# Mutating a minibinder against a Rhizobium LprI family protein

The binder covers a helical surface on a lysozyme inhibitor LprI family protein from Rhizobium. Two stretches of the target form this surface, which mixes exposed tryptophans and small side chains with charged residues.

Target sequence: MDKSDGSNAAWGGCGQQWLKREDDKLNATWKKVFEQATGQTKTDLLAEQRLWNTYKEGSCQLYANGDWGAERAVLDYVSCRAGVIDKRITDLESYGELFKGN

Starting binder, 85 residues: GLSAGSARAIRERVRRMLERKEEEAGDYISESEMDQQKDFAFDVIDALIKAGDLEEIEKAIEILDAFMERRIALARRRAERAAAR

A model of the two together, with the target as the first chain:
């Protein structure tokens, strides 16, 4: 009935697709790097990832707190969360290079 | 939806805006982030074109333009502050 609901769905839908692509990349990177870790390093890496995931879940919420327009809240929130995930992917890739002896 | 001609014109406007932002961003915003922003922008615009919502398309272009300008300005200020130390 309300056509504005359609445009809100476009912003939200595209944003969720972006975050899903980032989550999929993170999970693939994590699996690869975690399999390379051994001993105490593997234990410490797992603990670090659990702490990071808690940070990720709380991240960027200030953009979704109602102080921003609806379109900007979606865009700012999604861009912020995607950036948080990208930085973690990069850090995990660096750990993977270290584990290879580089 | 919108006619094929109108859709083409809108996509061209968005392409030009994104090219200007990419040039303004330079090295301050990574190529990966710029590509993601460009993909997202076209995804939103194409969804709105499909829905035929011209008013929301105009708003979306303005919002995307302002958002990217804000991110570029912040990235540049951070680099300038780091260089000044």
């Amino acid at each position: 009935m309300d056509k504005s609901d359609g445009s809100n769905a476009a912003w939200g839908g595209c944003g969720q697709q972006w975050l899903k692509r980032e989550d999929d990349k993170l999970n693939a990177t994590w699996k690869k790097v975690f399999e390379q870790a051994t001993g105490q390093t593997k234990t410490d890496l797992l603990a670090e990832q659990r702490l990071w995931n808690t940070y990720k879940e709380g991240s960027c919420q200030l953009y979704a707190n109602g102080d921003w327009g609806a379109e900007r809240a979606v865009l700012d929130y999604v861009s912020c969360r995607a950036g948080v995930i990208d930085k973690r992917i990069t850090d995990l890739e660096s750990y993977g290079e270290l584990f290879k002896g580089n | 939806g919108l006619s094929a001609g109108s859709a083409r014109a809108i996509r061209e406007r968005v392409r030009r805006m994104l090219e200007r932002k990419e040039e303004e961003a330079g090295d301050y915003i990574s190529e990966s982030e710029m590509d993601q922003q460009k993909d997202f922008a076209f995804d939103v615009i194409d969804a709105l074109i499909k829905a035929g919502d011209l008013e929301e398309i105009e708003k979306a272009i303005e919002i995307l333009d302002a958002f990217m300008e804000r991110r570029i300005a912040l990235a540049r200020r951070r680099a300038e502050r780091a260089a000044a130390r």

The binder's second helix lies along target A10, W11, C14 and W18, while its third reaches W11, L75 and D76. All structures and outcomes here are computed, with no affinity measured. Each mutant is made from, and compared with, the best design so far, called the baseline. Mutations always refer to the binder.

## V44Y/E56D/R70N

Introduced into the baseline, V44Y/E56D/R70N produces a large predicted loss in binding. Binder V44 ordinarily fits against target W11 and C14, E56 touches target S7, and R70 forms a salt bridge with target D76 despite lying near the positive R72. The mutant has no reliable pose. Tyrosine may crowd the first site, and asparagine cannot keep the salt bridge, but the effects cannot be separated.

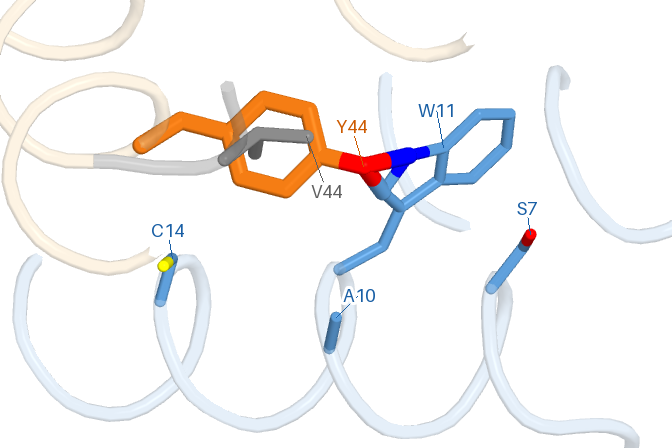
V44Y beside target S7, A10, W11 and C14, with the old side chain gray, the new one orange and target residues blue. Throughout, dashed lines are the polar contacts of just the one model drawn; only those that persist from model to model count as bonds in the text.

## A47I

The short version for A47I: better predicted binding. Alanine at this helix 2 position only grazes target A10, whereas isoleucine packs against it. The larger hydrophobic side chain probably fills spare room over the small target residue. A47I joins the baseline.

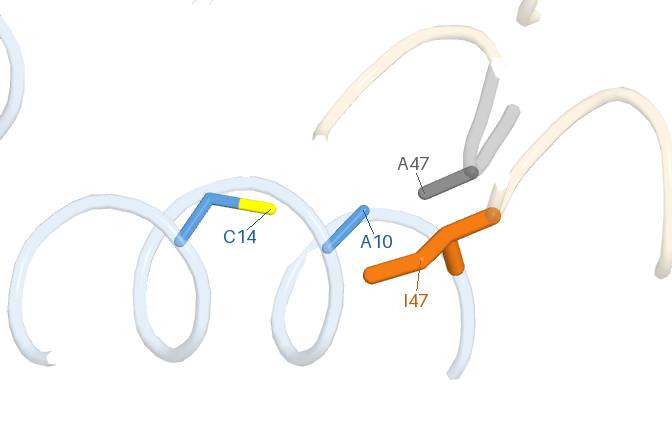
A47I beside target A10 and C14.

## L48K

Relative to the baseline, L48K sharply lowers predicted affinity. Binder L48, next along helix 2, also rests on target A10. With lysine there, no dependable complex emerges. A plausible reason is that the methyl group of A10 offers nothing to compensate a charge drawn out of water. Leucine stays.

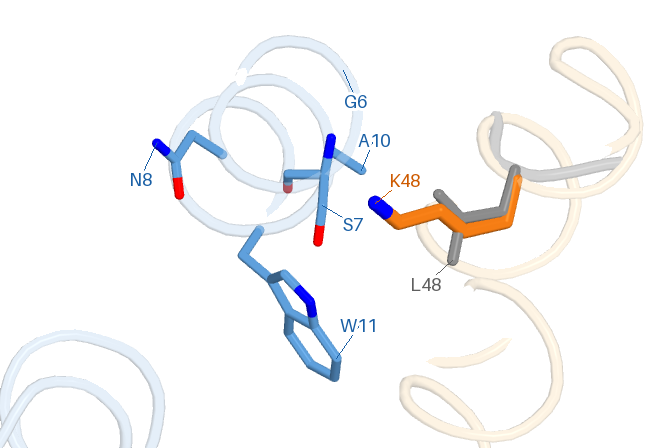
L48K, overlaid on the earlier pose, near target S7, A10 and W11.

## I63V/L64F/F67E

Model output for I63V/L64F/F67E: greatly impaired binding. In helix 3 of the baseline, I63 contacts target W11 and E71, L64 contacts W11, and F67 lies on L75 and D76. The mutant's placement is uncertain. Replacing an aromatic ring with a carboxylate beside the acidic D76 is a likely liability, although two other side chains change size at once.

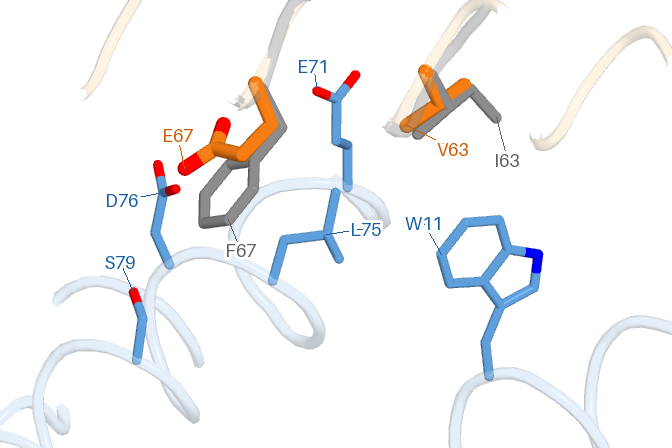
I63V and F67E, overlaid on the earlier pose, with target W11, E71, L75, D76 and S79.

## Q36H/F40M/L64P

Q36H/F40M/L64P, when placed in the baseline, shifts predicted binding very unfavorably. Binder Q36 hydrogen-bonds to target W18, E22 and D86, while F40 spans W11, C14, G15, W18 and L75. Histidine changes the hydrogen-bond geometry, methionine lacks the flat ring, and proline probably distorts helix 3 where L64 meets W11. Any of these could explain why the mutant finds no convincing pose.

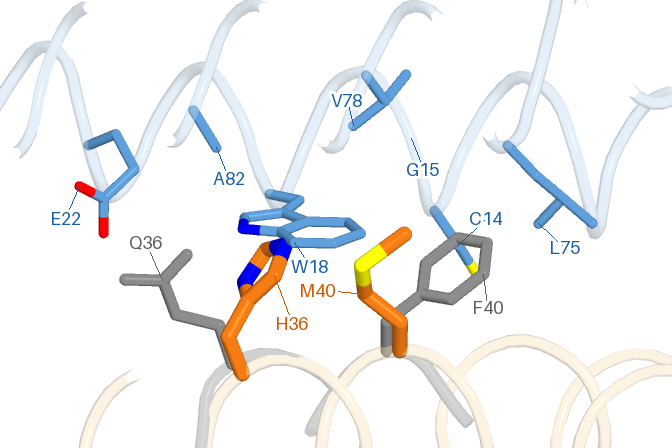
F40M and Q36H, overlaid on the earlier pose, with target C14, G15, W18, E22 and L75.

## Q37F/L64F/L74A

Introduced into the baseline, Q37F/L64F/L74A produces a predicted gain in binding. Binder Q37 only brushes target W18 and S79, but F37 packs on W18. F64 keeps the leucine's contact with target W11, and position 74 makes no lasting target contact in either form. A hydrogen bond from binder R71 to target S79 is lost.

Aromatic rings against both tryptophans plausibly bury more nonpolar surface, though no mutation can be credited alone. The result also shows that L64F, present in an earlier losing mutant, is tolerated in this setting. All three mutations are carried forward.

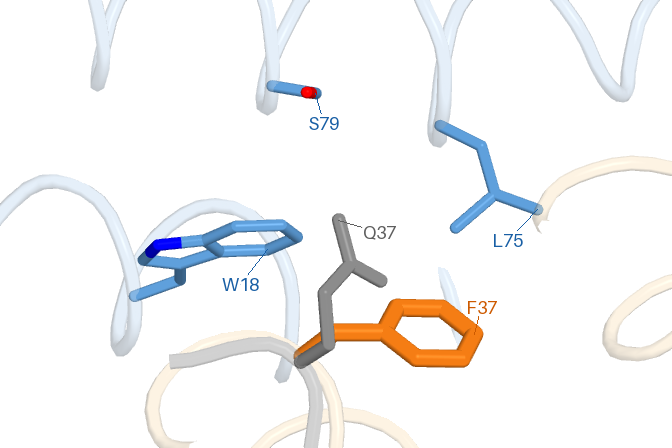
Q37F beside target W18, L75 and S79.

## F64D/F67L/R71Q

The short version for F64D/F67L/R71Q: much worse predicted binding. Two rings leave helix 3, F64 from target W11 and F67 from L75, D76 and S79. Binder R71 has only a marginal contact with S79 to lose. No trustworthy pose results, perhaps because aspartate is a poor partner for the tryptophan and leucine covers less surface than phenylalanine.

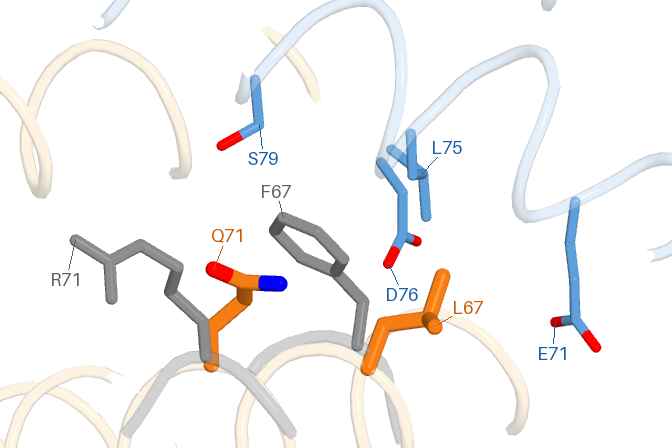
F67L and R71Q, overlaid on the earlier pose, near target L75, D76 and S79.

## D43L

Against the baseline, D43L lowers predicted affinity substantially. Binder D43, in helix 2, packs on target C14 and forms a salt bridge with R21. Leucine could in principle pack there but cannot pair with the arginine, and the mutant is not placed with confidence. This single mutation suggests that the charge matters more than added hydrophobicity.

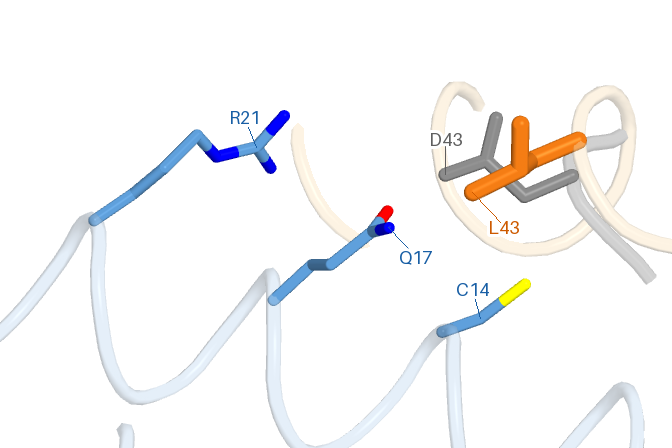
D43L beside target C14, Q17 and R21.

## V44T/I47A/G52E

Model output for V44T/I47A/G52E: improved binding. Threonine has nearly the shape of valine and keeps its contacts with target W11 and C14. The restored A47 now packs on target A10, so isoleucine is not needed for that contact here. In the loop, E52 just reaches target K3, where glycine made no steady contact.

Binder E56 gains a hydrogen bond to target W11 and loses one to S7, while Q36 loses its bond to E22. A subtle reseating of the binder may be responsible, but the contacts do not single out a cause. This mutant becomes the baseline.

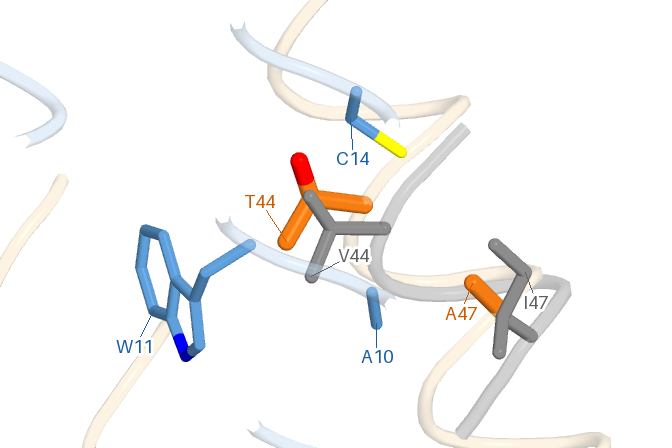
V44T and I47A beside target A10, W11 and C14.

## E33H/T44V/K59R

E33H/T44V/K59R, when placed in the baseline, shifts predicted binding unfavorably. Neither E33 nor K59 of the binder holds a steady target contact. H33 skims target W18, S79, G83 and D86, and V44 touches W11 and C14 just as threonine does. R59, however, brings a positive charge close to target R72. Repulsion is a reasonable explanation, although losing the threonine hydroxyl may contribute. The baseline is unchanged.

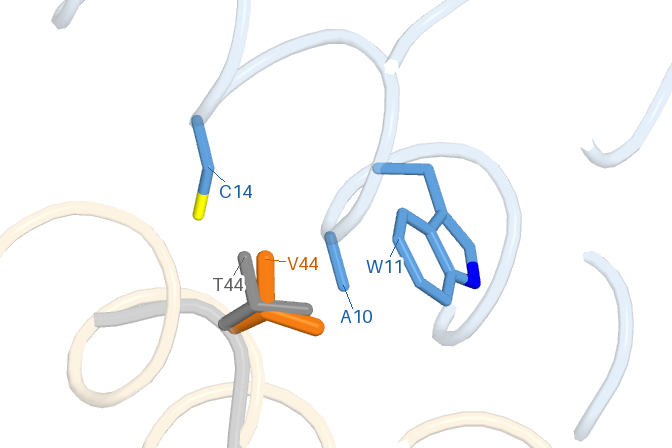
T44V beside target A10, W11 and C14.

## F37H/A66S/F67L

Introduced into the baseline, F37H/A66S/F67L produces a large loss in modelled binding. Binder F37 and F67 share target L75, with F37 also on W18 and F67 on D76 and S79. A66 has no persistent target contact. A more polar ring at 37 and a smaller side chain at 67 probably weaken this hydrophobic cluster, but the mutant's pose is too uncertain to tell.

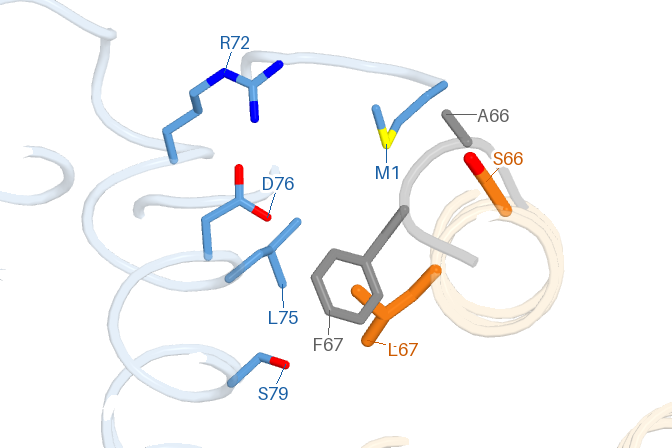
F67L and A66S near target R72, L75, D76 and S79.

## F40V/D53H/F67M

The short version for F40V/D53H/F67M: far worse predicted binding. Here the binder settles in a different pose. V40 touches target Q17, W18 and R21, while M67 moves onto C14, G15, W18 and V78, partly occupying the former site of F40, and makes a backbone hydrogen bond with S79. In the loop, H53 loses the aspartate's hydrogen bond to target S7.

Binder Q36 leaves target W18 and D86. Binder S32 gains a hydrogen bond to target K25, but binder E33 ends up near the like-charged E22 and D86. The two phenylalanines may therefore help fix the binder's position on the target.

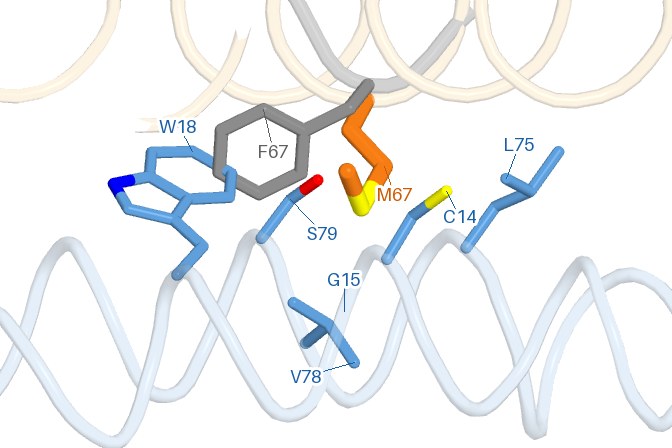
F67M, with the old binder overlaid on the new pose, among target C14, G15, W18, V78 and S79.

## F40L/A51M/F67R

Compared with the baseline, F40L/A51M/F67R greatly lowers predicted affinity. The same two rings are replaced, and no firm pose is found. Leucine probably cannot match the spread of F40 from target W11 to W18. Arginine might pair with target D76, but it is a poor substitute for F67 against L75. Binder A51 has no steady target contact, leaving the methionine's role unclear.

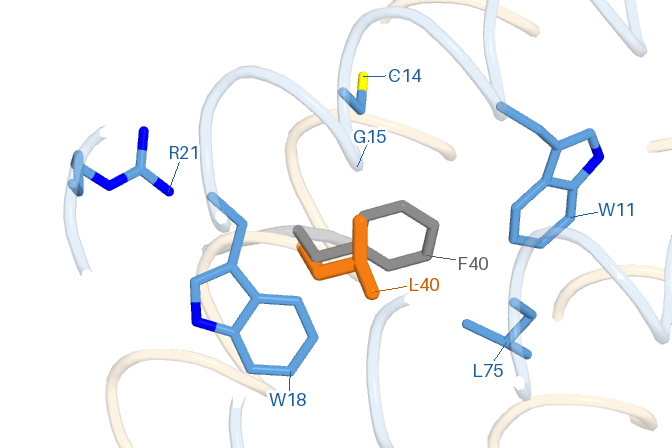
F40L among target W11, C14, G15, W18 and L75.

## D43Y

Model output for D43Y: severely impaired binding. Tyrosine, like leucine, removes the charge that pairs with target R21, and it adds bulk beside C14. Again the binder has no reliable placement. The shared result of two different uncharged replacements supports the inference that the salt bridge matters.

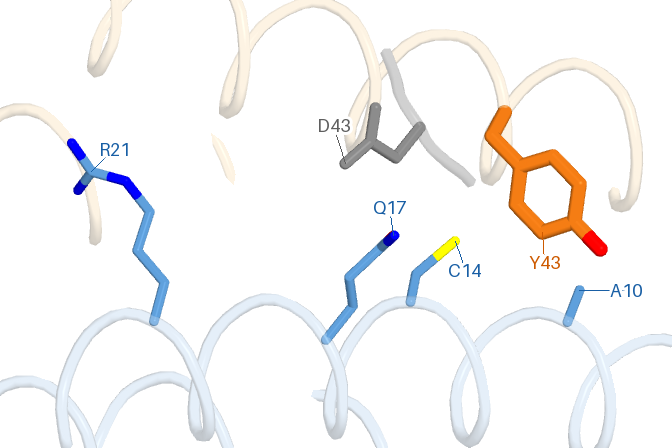
D43Y beside target A10, C14, Q17 and R21.

## D39N/D53A/E56A

D39N/D53A/E56A, when placed in the baseline, shifts predicted binding strongly for the worse. Binder D39 lies at the fringe of target R21, D53 hydrogen-bonds to S7, and E56 touches S7 and hydrogen-bonds to W11. The mutant loses three carboxylates and yields no credible pose. Since alanine side chains cannot hydrogen-bond, the loss of polar anchors around the loop is a likely contributor.

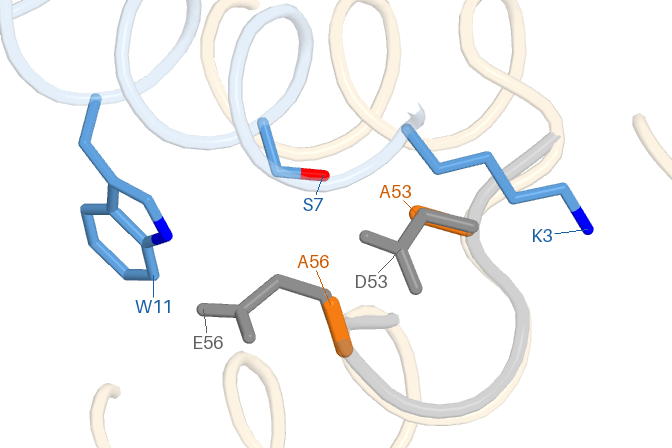
E56A and D53A, overlaid on the earlier pose, near target K3, S7 and W11.

## F64V

Introduced into the baseline, F64V produces a large predicted loss in binding. Binder F64 packs on target W11, and with valine the pose becomes uncertain. Leucine and phenylalanine can both make this contact, so hydrophobicity alone appears insufficient. Valine may be too short, and its branching near the backbone also suits a helix less well.

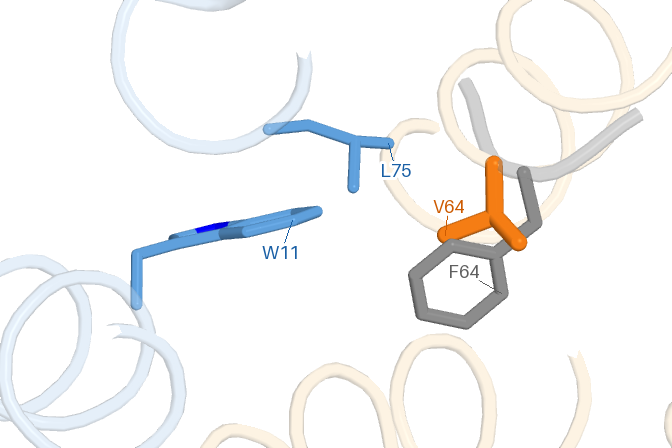
F64V, overlaid on the earlier pose, beside target W11 and L75.

## What this target wants from a binder

The best design is the V44T/I47A/G52E mutant, which differs from the start by Q37F/V44T/G52E/L64F/L74A. Its predicted binding is far better than the starting design's, and its interface is modelled with confidence.

Final binder: GLSAGSARAIRERVRRMLERKEEEAGDYISESEMDQFKDFAFDTIDALIKAEDLEEIEKAIEIFDAFMERRIAAARRRAERAAAR

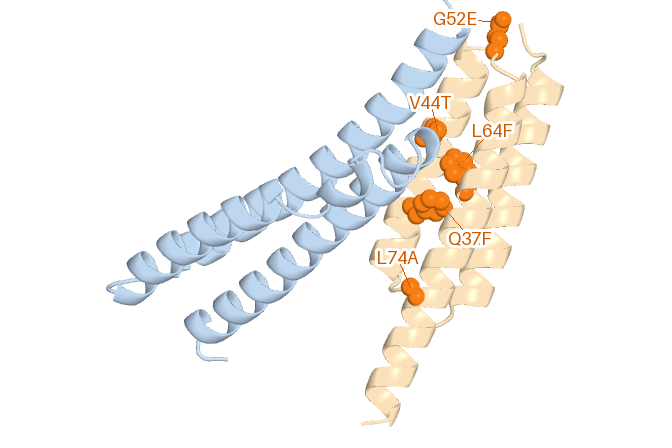
The final complex, with the target pale blue, the binder pale orange and side chains that differ from the start as orange spheres.

The predictions favor an aromatic core, with binder F37, F40, F64 and F67 covering target W11, W18 and L75, supported by A60 and I63 on W11. Only position 64 is tested alone, so the evidence for the other rings comes from combined mutations. Near target A10 and C14, the favored side chains are compact threonine or valine at 44, alanine or isoleucine at 47 depending on context, and leucine at 48.

Around this core, the predictions favor matched polar partners, most clearly binder D43 with target R21. The best design also keeps binder Q36 on target W18 and D86, D53 on S7, E56 on W11, and R70 on D76.

The clearest changes to avoid, by these predictions, are a bulky uncharged residue at 43, lysine at 48 and valine at 64. The combined mutants also caution against shrinking or charging the aromatic core, putting proline in helix 3, stripping the acidic anchors and bringing more positive charge toward target R72.